User: What is the target?

Reply: A bacteriocin immunity protein from Lactococcus. The site is mostly helical, with an adjoining loop near the start of the chain.

User: Here is the target sequence: MSQKKVKFTKVEREFLDELCYLLDSADVYPEEKKKLIIAKELFEKGEYFPNVVRRIEFTFREQALRGGLSPEFNSVYTKIPVILRKTVPLGSNPGIMQVMPL

And the starting nanobody: QVQLVESGGGLVQAGGSLRLSCAASGRTSRHYGLGWFRQAQGKEREFVATIEAKDGSTYYTNSVKGRFTISRDDATNTVYLQMNSLKPEDTAIYYCAAALVSLFENGDSDDDSYYWGQGTQVTVSS

Folding the sequences together gives this model.
Amino acid sequence: MSQKKVKFTKVEREFLDELCYLLDSADVYPEEKKKLIIAKELFEKGEYFPNVVRRIEFTFREQALRGGLSPEFNSVYTKIPVILRKTVPLGSNPGIMQVMPL
Amino acid sequence: QVQLVESGGGLVQAGGSLRLSCAASGRTSRHYGLGWFRQAQGKEREFVATIEAKDGSTYYTNSVKGRFTISRDDATNTVYLQMNSLKPEDTAIYYCAAALVSLFENGDSDDDSYYWGQGTQVTVSS
Repeated sequence: MSQKKVKFTKVEREFLDELCYLLDSADVYPEEKKKLIIAKELFEKGEYFPNVVRRIEFTFREQALRGGLSPEFNSVYTKIPVILRKTVPLGSNPGIMQVMPL
Repeated sequence: QVQLVESGGGLVQAGGSLRLSCAASGRTSRHYGLGWFRQAQGKEREFVATIEAKDGSTYYTNSVKGRFTISRDDATNTVYLQMNSLKPEDTAIYYCAAALVSLFENGDSDDDSYYWGQGTQVTVSS
């Protein structure tokens, strides 16, 4: 059984590298890693990159507002708006899309 | 950035064995998929074997099944390719690859999703 090859741009790869580092970190909370592993699996399946990133943001939004994210994950989480601006085509309206939690 | 260095290539007679190693260094992760590709002279690079980061599942191209075994050591981020019962058609440059996805059927030296080693030559004489 073969799987499709999934390609990433440089910006996308850099974000995915950070995700992989978070998954290896002893300082990232286990419950955060559970959700981040799901996100990695969606990227691996070729899901549209900005949609997976939006699902990460949505999943952790309330925890982030409480200041409850692990510090290392928080530093990646706060980059999400910039990542979306770099990867979403100009003229798109990403804030209106229906988002599922991870 | 992860950096990959292959070793263990060389000249061997048909029926012989070699073990290739690929040491990953730099900023590494156990969550990268690891694999081996090869390129014979005058041919396109082809997939040989991969080991998934998620569950350690292994996949092989048909021509090497039963003869080659891929394995990894997570403590050292090293991937190995044990090549037994070698044939002249196994002669190629063998490349180690790391990817942010578990499996790849085709390699591409220009693919920004993959990290590639420099390659190691395996020559199987008849």

Reply: Numbering runs sequentially along each chain, not by an antibody scheme. The structures are models, and every binding outcome is computed from them rather than measured. The nanobody's CDR1 lies by target C20, Y21 and D24, while CDR3 reaches target R13 and the K5 to T9 loop.

User: Can I order Y32E+S113Y without losing binding? Y32 in CDR1 hydrogen-bonds to target D17 and rests on C20; S113 in CDR3 bonds to the target's F8 backbone.

Reply: No, predicted binding drops, and no reliable pose emerges. Glutamate may repel target D17, or tyrosine may crowd the loop. The starting nanobody remains the working design.

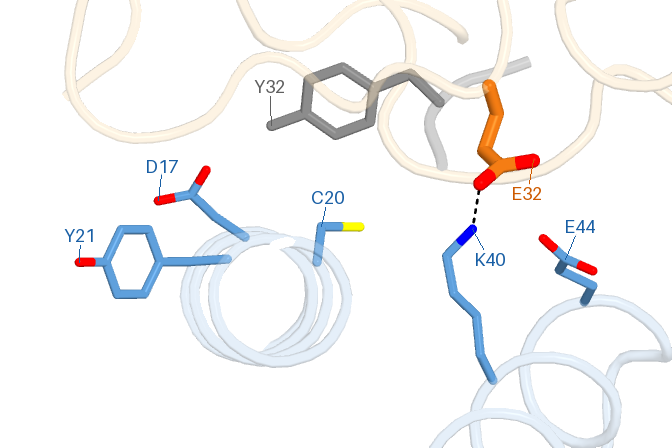
Y32E near target D17, C20 and Y21, with the old side chain gray, the new one orange and target residues blue. Only one of the repeated predictions is pictured each time, with dashes for its possible hydrogen bonds; the text follows the consensus of the predictions, so the two can differ.

User: Would R30S+A99G be an upgrade? R30 in CDR1 bonds to target D24 through its backbone; A99 in CDR3 has no steady contact.

Reply: Yes, a predicted upgrade, and both changes enter the working design. S30 keeps the backbone bond and adds another to target D24, which suits a short hydroxyl side chain. Binder D108 gains a salt bridge to target K5, while binder R27 loses one to E18. Neither change can take sole credit.

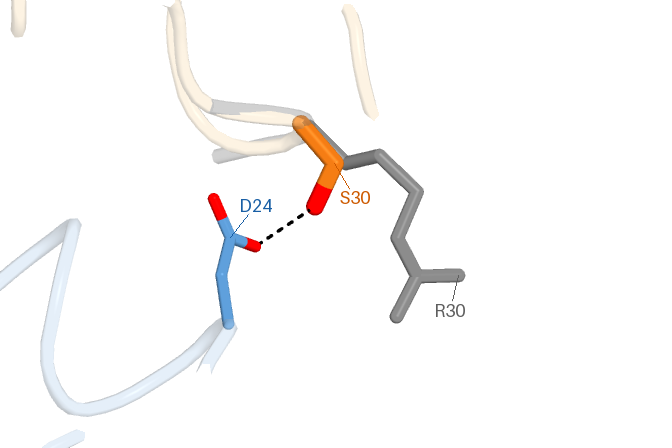
R30S beside target D24.

User: What would you anticipate from D112S+Y114Q in CDR3? D112's backbone bonds to target R13, and Y114 grazes V6 and R13.

Reply: Essentially no change in predicted binding, so neither is kept. S112 adds a bond to the target's F8 backbone, and Q114 makes no steady contact. The bond to R13 survives, presumably because it uses the binder's main chain.

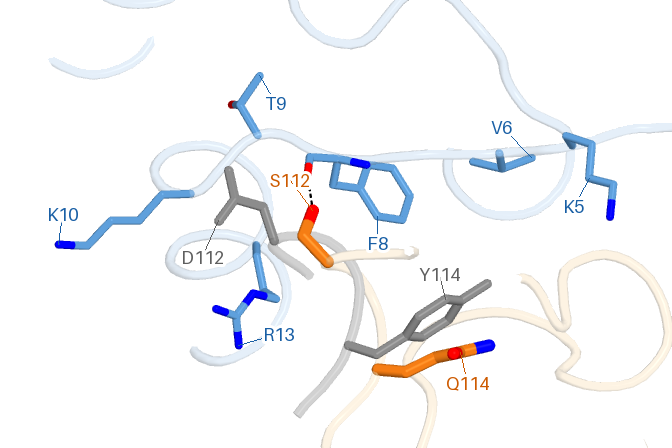
D112S+Y114Q near target F8 and R13.

User: Is G107L safe to order? This CDR3 glycine has no steady target contact.

Reply: No, binding is expected to drop, so glycine stays. Leucine finds no partner either, although binder L100 now meets target C20. The contacts don't explain the decline; perhaps the loop needs glycine's flexibility.

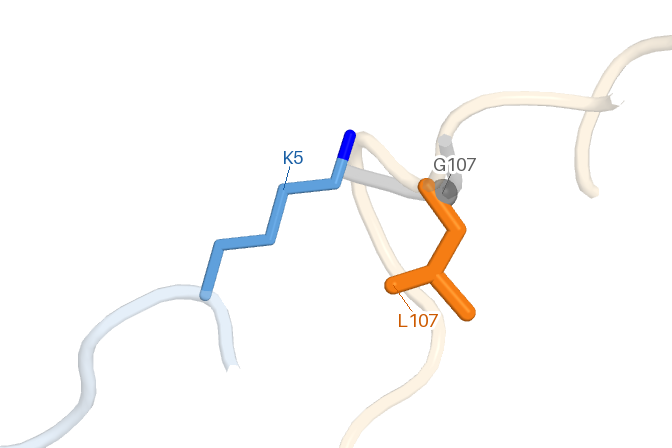
G107L near target K5.

User: Suppose someone swaps in Y32I, replacing the tyrosine that bonds to target D17 and Y21 and leans on C20. An upgrade?

Reply: More of a wash in the predictions, and it isn't adopted. Isoleucine lies against target D17 and C20 without those hydrogen bonds, suggesting that nonpolar contact can stand in for them.

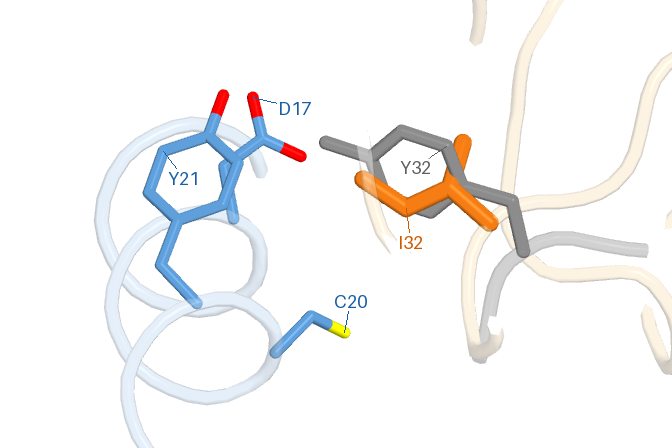
Y32I against target D17, C20 and Y21.

User: What about S29F+S102E? S29 in CDR1 touches target C20 and bonds to D24; S102 in CDR3 only brushes E44.

Reply: A predicted decline, with no trustworthy pose, so both are dropped. Phenylalanine cannot make serine's hydrogen bond, and glutamate would put negative charge beside target E44. Either could be responsible.

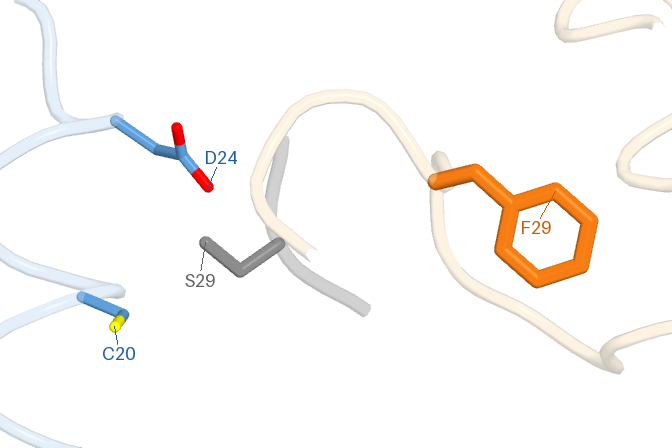
S29F, laid onto the earlier design's pose, near target C20 and D24.

User: Can I order R27G without worry? This CDR1 arginine lies against target Y21.

Reply: No, predicted binding falls sharply, and the pose becomes uncertain. Arginine stays. Its long, positive side chain probably suits an aromatic ring with acidic neighbors, whereas glycine removes that contact and may loosen CDR1.

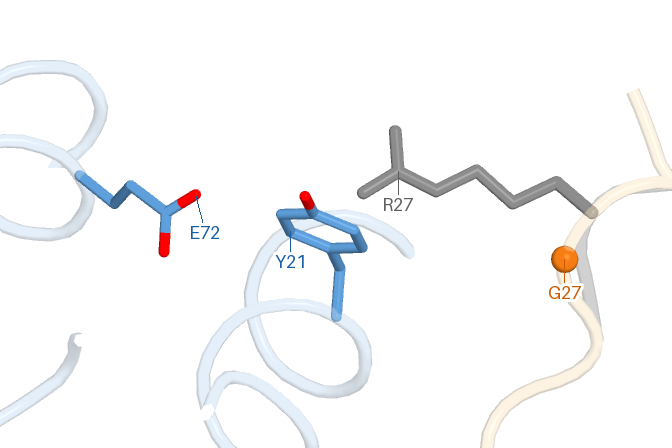
R27G near target Y21 and E72.

User: Would T28W+S113W be an upgrade? T28 in CDR1 skims target Y21 and D24, and S113 bonds to the F8 backbone.

Reply: No, a predicted downgrade without a dependable pose, so it is set aside. Both rounds with a large ring at binder position 113 fare badly, suggesting little room there, though each includes another change.

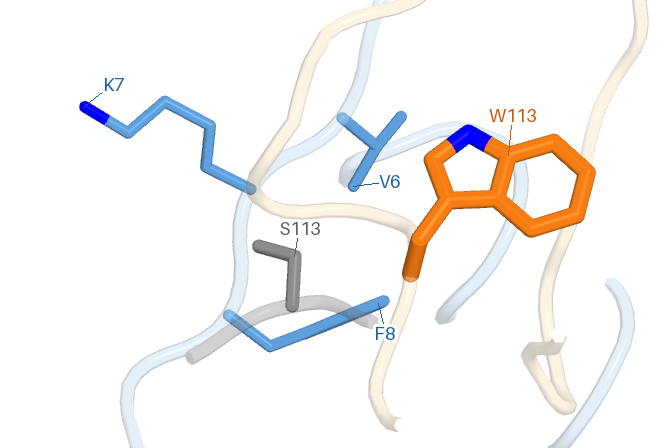
S113W, laid onto the earlier design's pose, by target V6, K7 and F8.

User: What do you expect from Y114F? The tyrosine makes only glancing contact with target V6 and R13.

Reply: An improvement in predicted binding, and it joins the working design. F114 bonds to target R13 through its backbone. Binder N106 gains a backbone bond to target K5, while binder D108 loses its salt bridge there. Removing the hydroxyl may let CDR3 settle differently, since the new bonds come from the main chain.

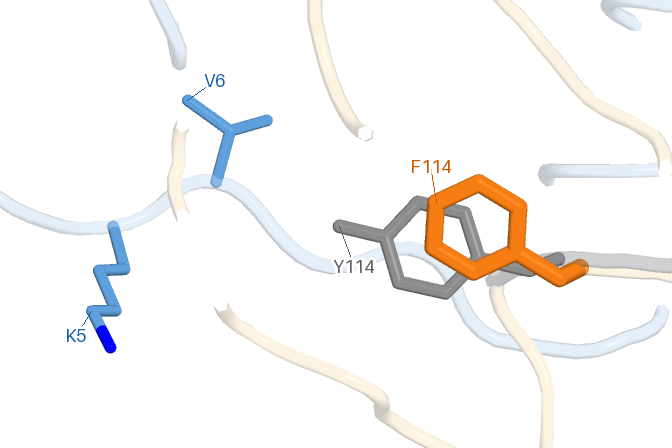
Y114F near target K5 and V6.

User: Can I order S29H without losing binding? The serine currently bonds to target D24.

Reply: Yes, binding should hold steady in the model, though serine is retained. Histidine bonds to target D17 instead and touches C20 and Y21. Binder R27 and H31 gain contacts while others to target K5 disappear, so the trades may cancel.

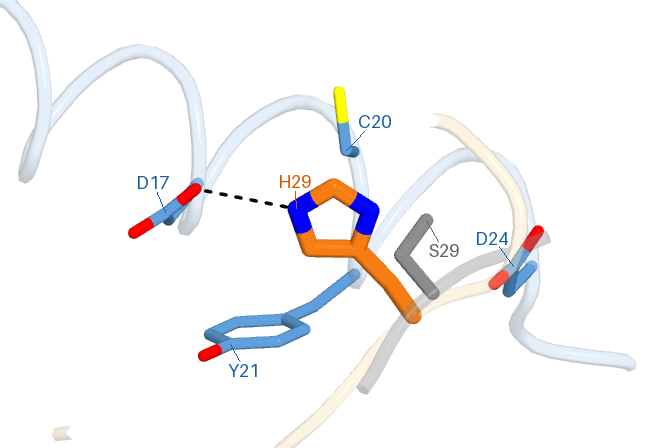
S29H among target D17, C20, Y21 and D24.

User: Suppose we swap in T28I+A53V. T28 just grazes target Y21 and D24, and A53 in CDR2 has no steady contact. An upgrade?

Reply: Yes, a predicted upgrade, and both are carried forward. Neither new residue steadily touches the target, and binder Y32 and N106 each lose a contact, so the interface offers no explanation. The branched side chains might steady the binder's own loops.

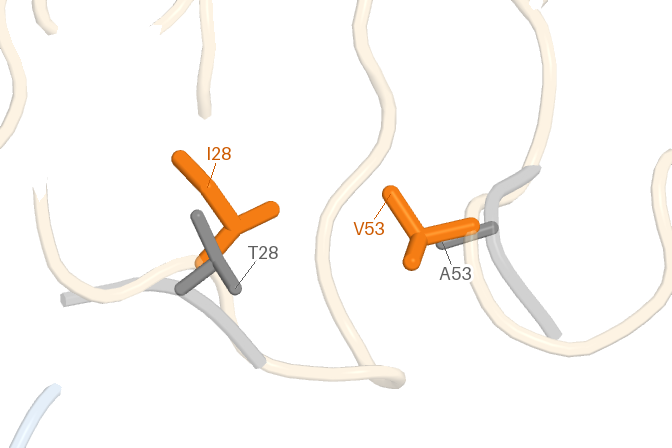
T28I+A53V, with no target residue close enough to draw.

User: What would you anticipate from E52D? This CDR2 glutamate has no steady target contact.

Reply: A predicted improvement, which goes into the working design. Aspartate stays off the target too, but CDR3 shifts its contacts. Binder D108 forms a salt bridge with target K5, D111 replaces D110 against target K7, and S113 pairs backbone to backbone with target F8. The shorter side chain may help indirectly by repositioning CDR3.

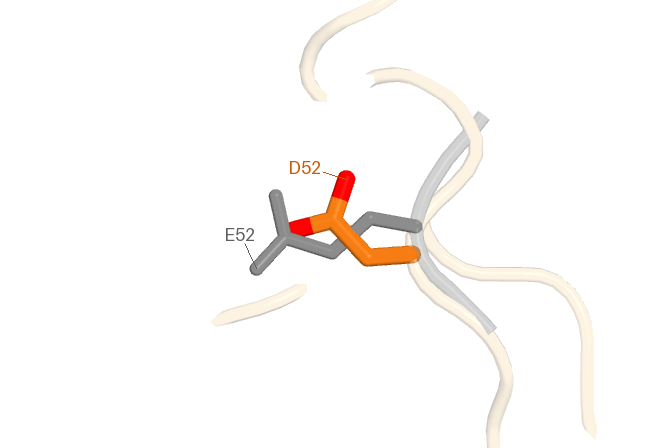
E52D, with no target residue near enough to show.

User: Is S30T+L103P safe to order? S30 bonds twice to target D24, and L103 in CDR3 nestles against V6 and F8.

Reply: No, predicted binding drops steeply, and neither is kept. Threonine preserves both bonds, but proline touches only target F8, and CDR3 loses contacts with target E44, K5 and K7. Proline distorting the loop is the likelier cause, though it isn't tested alone.

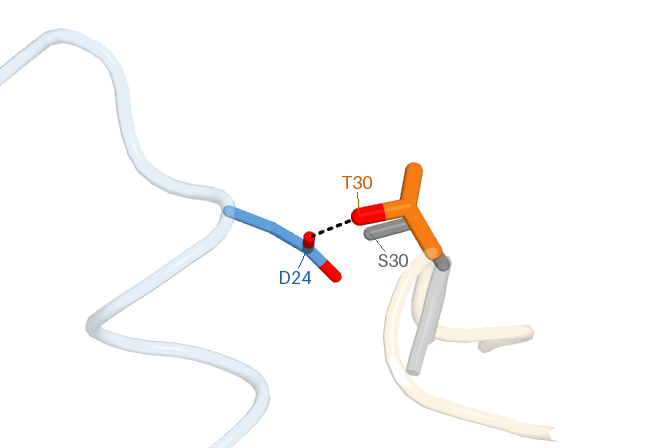
S30T beside target D24.

User: Would L100Y+D111Q in CDR3 be an upgrade? L100 lightly touches target F8, L16, C20, K40 and E44; D111 rests on K7.

Reply: No, a large predicted downgrade, so both are discarded. Tyrosine presses against target F8, L16 and C20 and bonds to D17 and the nearby backbone. Yet Q111 leaves target K7, and binder S29 loses Y21 and D24. The ring may wedge CDR1 away, or losing an acid beside lysine may hurt. New contacts alone evidently guarantee nothing.

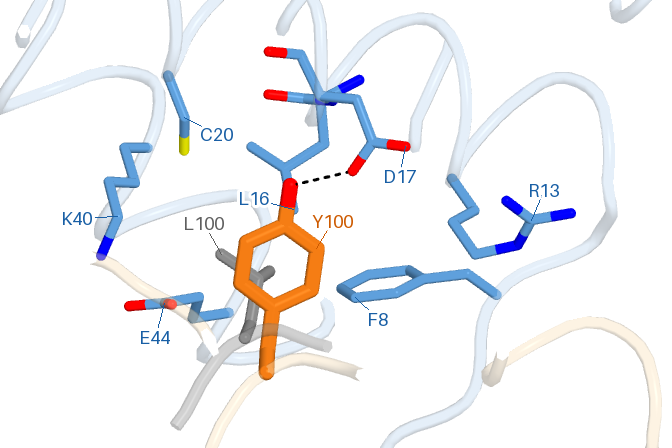
L100Y among target F8, L16, D17 and C20.

User: What would F104Y+D108G do in CDR3? F104 has no steady contact, while D108 forms a salt bridge with target K5.

Reply: Essentially nothing to predicted binding, and the working design stands. Neither new residue holds the target. That salt bridge comes and goes between rounds, so it probably contributes little.

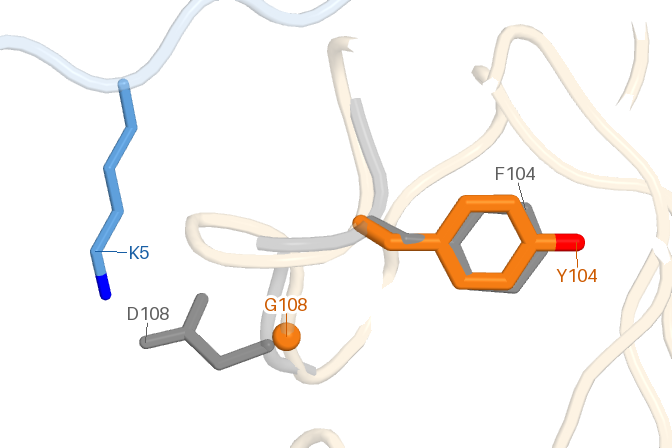
F104Y+D108G near target K5.

User: Can I order F114L+Y115H in CDR3? F114's backbone bonds to target R13; Y115 lies on R13 and D17 and bonds to D17.

Reply: Yes, predicted binding holds steady, though neither is adopted. Leucine only grazes target R13, and binder S113 loses its backbone pairing. Histidine still touches target R13 and bonds to D17, so another polar ring seems able to do tyrosine's job.

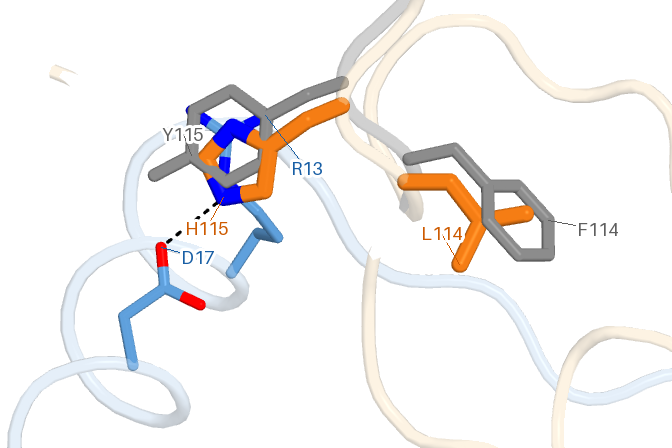
F114L+Y115H by target R13 and D17.

User: Suppose someone swaps in S29H+H31E in CDR1. S29 touches target Y21 and bonds to D24; H31 sits against C20, L23 and K40. An upgrade?

Reply: No, a major predicted downgrade, and it goes no further. H29 touches target C20 and Y21. E31 forms a salt bridge with target K40 but leaves L23, and CDR3 contacts with K5 and K7 change. Since S29H is neutral in an earlier design, suspicion falls on glutamate, which may suit this partly nonpolar patch poorly.

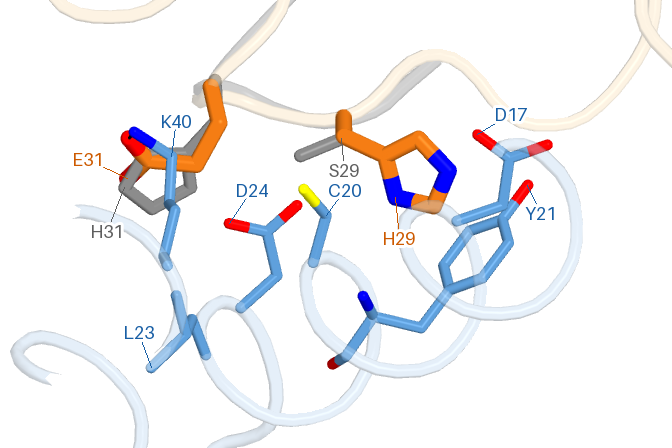
S29H+H31E near target C20, Y21, L23, D24 and K40.

User: What would you anticipate from H31M alone, at that same patch of target C20, L23 and K40?

Reply: A steep predicted decline, with no convincing pose, so histidine stays. With both an acid and a flexible nonpolar chain faring badly, the patch probably favors histidine's flat, polar ring.

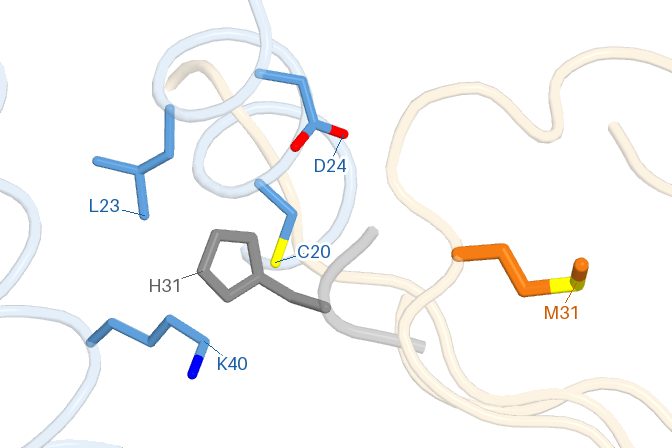
H31M, laid onto the earlier design's pose, near target C20, L23, D24 and K40.

User: Can I order S30K without losing binding? Serine bonds to target D24 through both backbone and side chain.

Reply: Yes, predicted binding is about level, and serine is retained. Lysine keeps the backbone bond and lies against target D24 without forming a salt bridge. The backbone bond, shared by every residue tried here, may matter most.

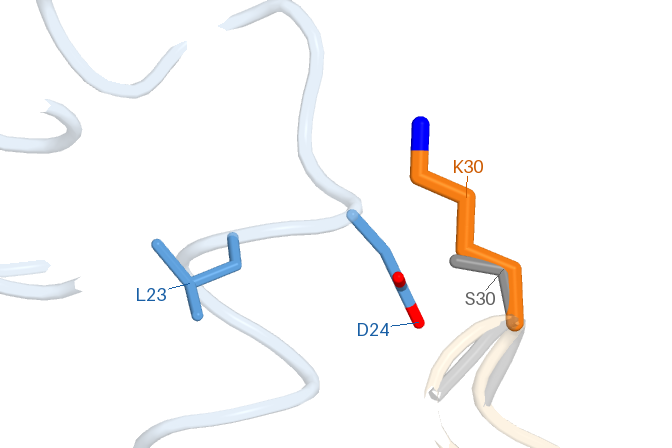
S30K beside target L23 and D24.

User: Which design comes out best overall?

Reply: The one carrying T28I+R30S+E52D+A53V+A99G+Y114F. It has a confidently modelled interface and is predicted to bind far better than the start.

Its sequence is: QVQLVESGGGLVQAGGSLRLSCAASGRISSHYGLGWFRQAQGKEREFVATIDVKDGSTYYTNSVKGRFTISRDDATNTVYLQMNSLKPEDTAIYYCAAGLVSLFENGDSDDDSFYWGQGTQVTVSS

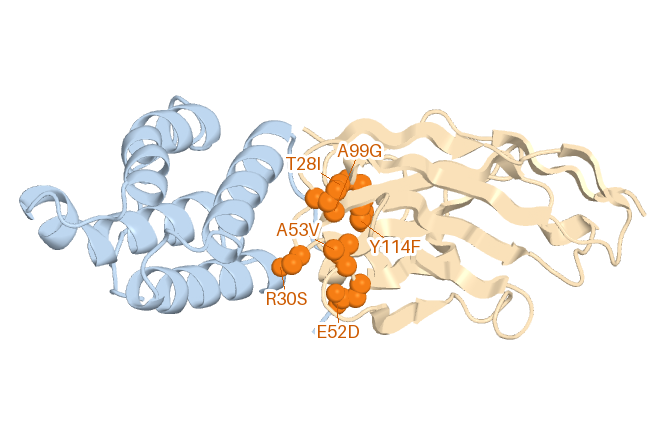
The final complex, with the target pale blue, the binder pale orange and side chains that differ from the start as orange spheres.

User: So what does this target want from a binder?

Reply: In CDR1, the predictions favor R27 against target Y21 and E72, and H31 against target C20, L23 and K40. These look least replaceable. Serines at binder positions 29 and 30 suit target D24, though histidine and lysine, respectively, are tolerated. Position 32 accepts tyrosine or isoleucine beside target D17.

In CDR3, they favor leucine at 103 on target V6 and F8, a small serine at 113 along the F8 backbone, phenylalanine over tyrosine at 114, and a polar ring at 115 by target R13 and D17. Away from the interface, they favor D52 and the pair I28 and V53.

They argue against removing binder R27, replacing H31 or putting leucine at 107. Less certainly, because these changes come in pairs, they disfavor large rings at 100 or 113, proline at 103, and acids facing target D17 or E44.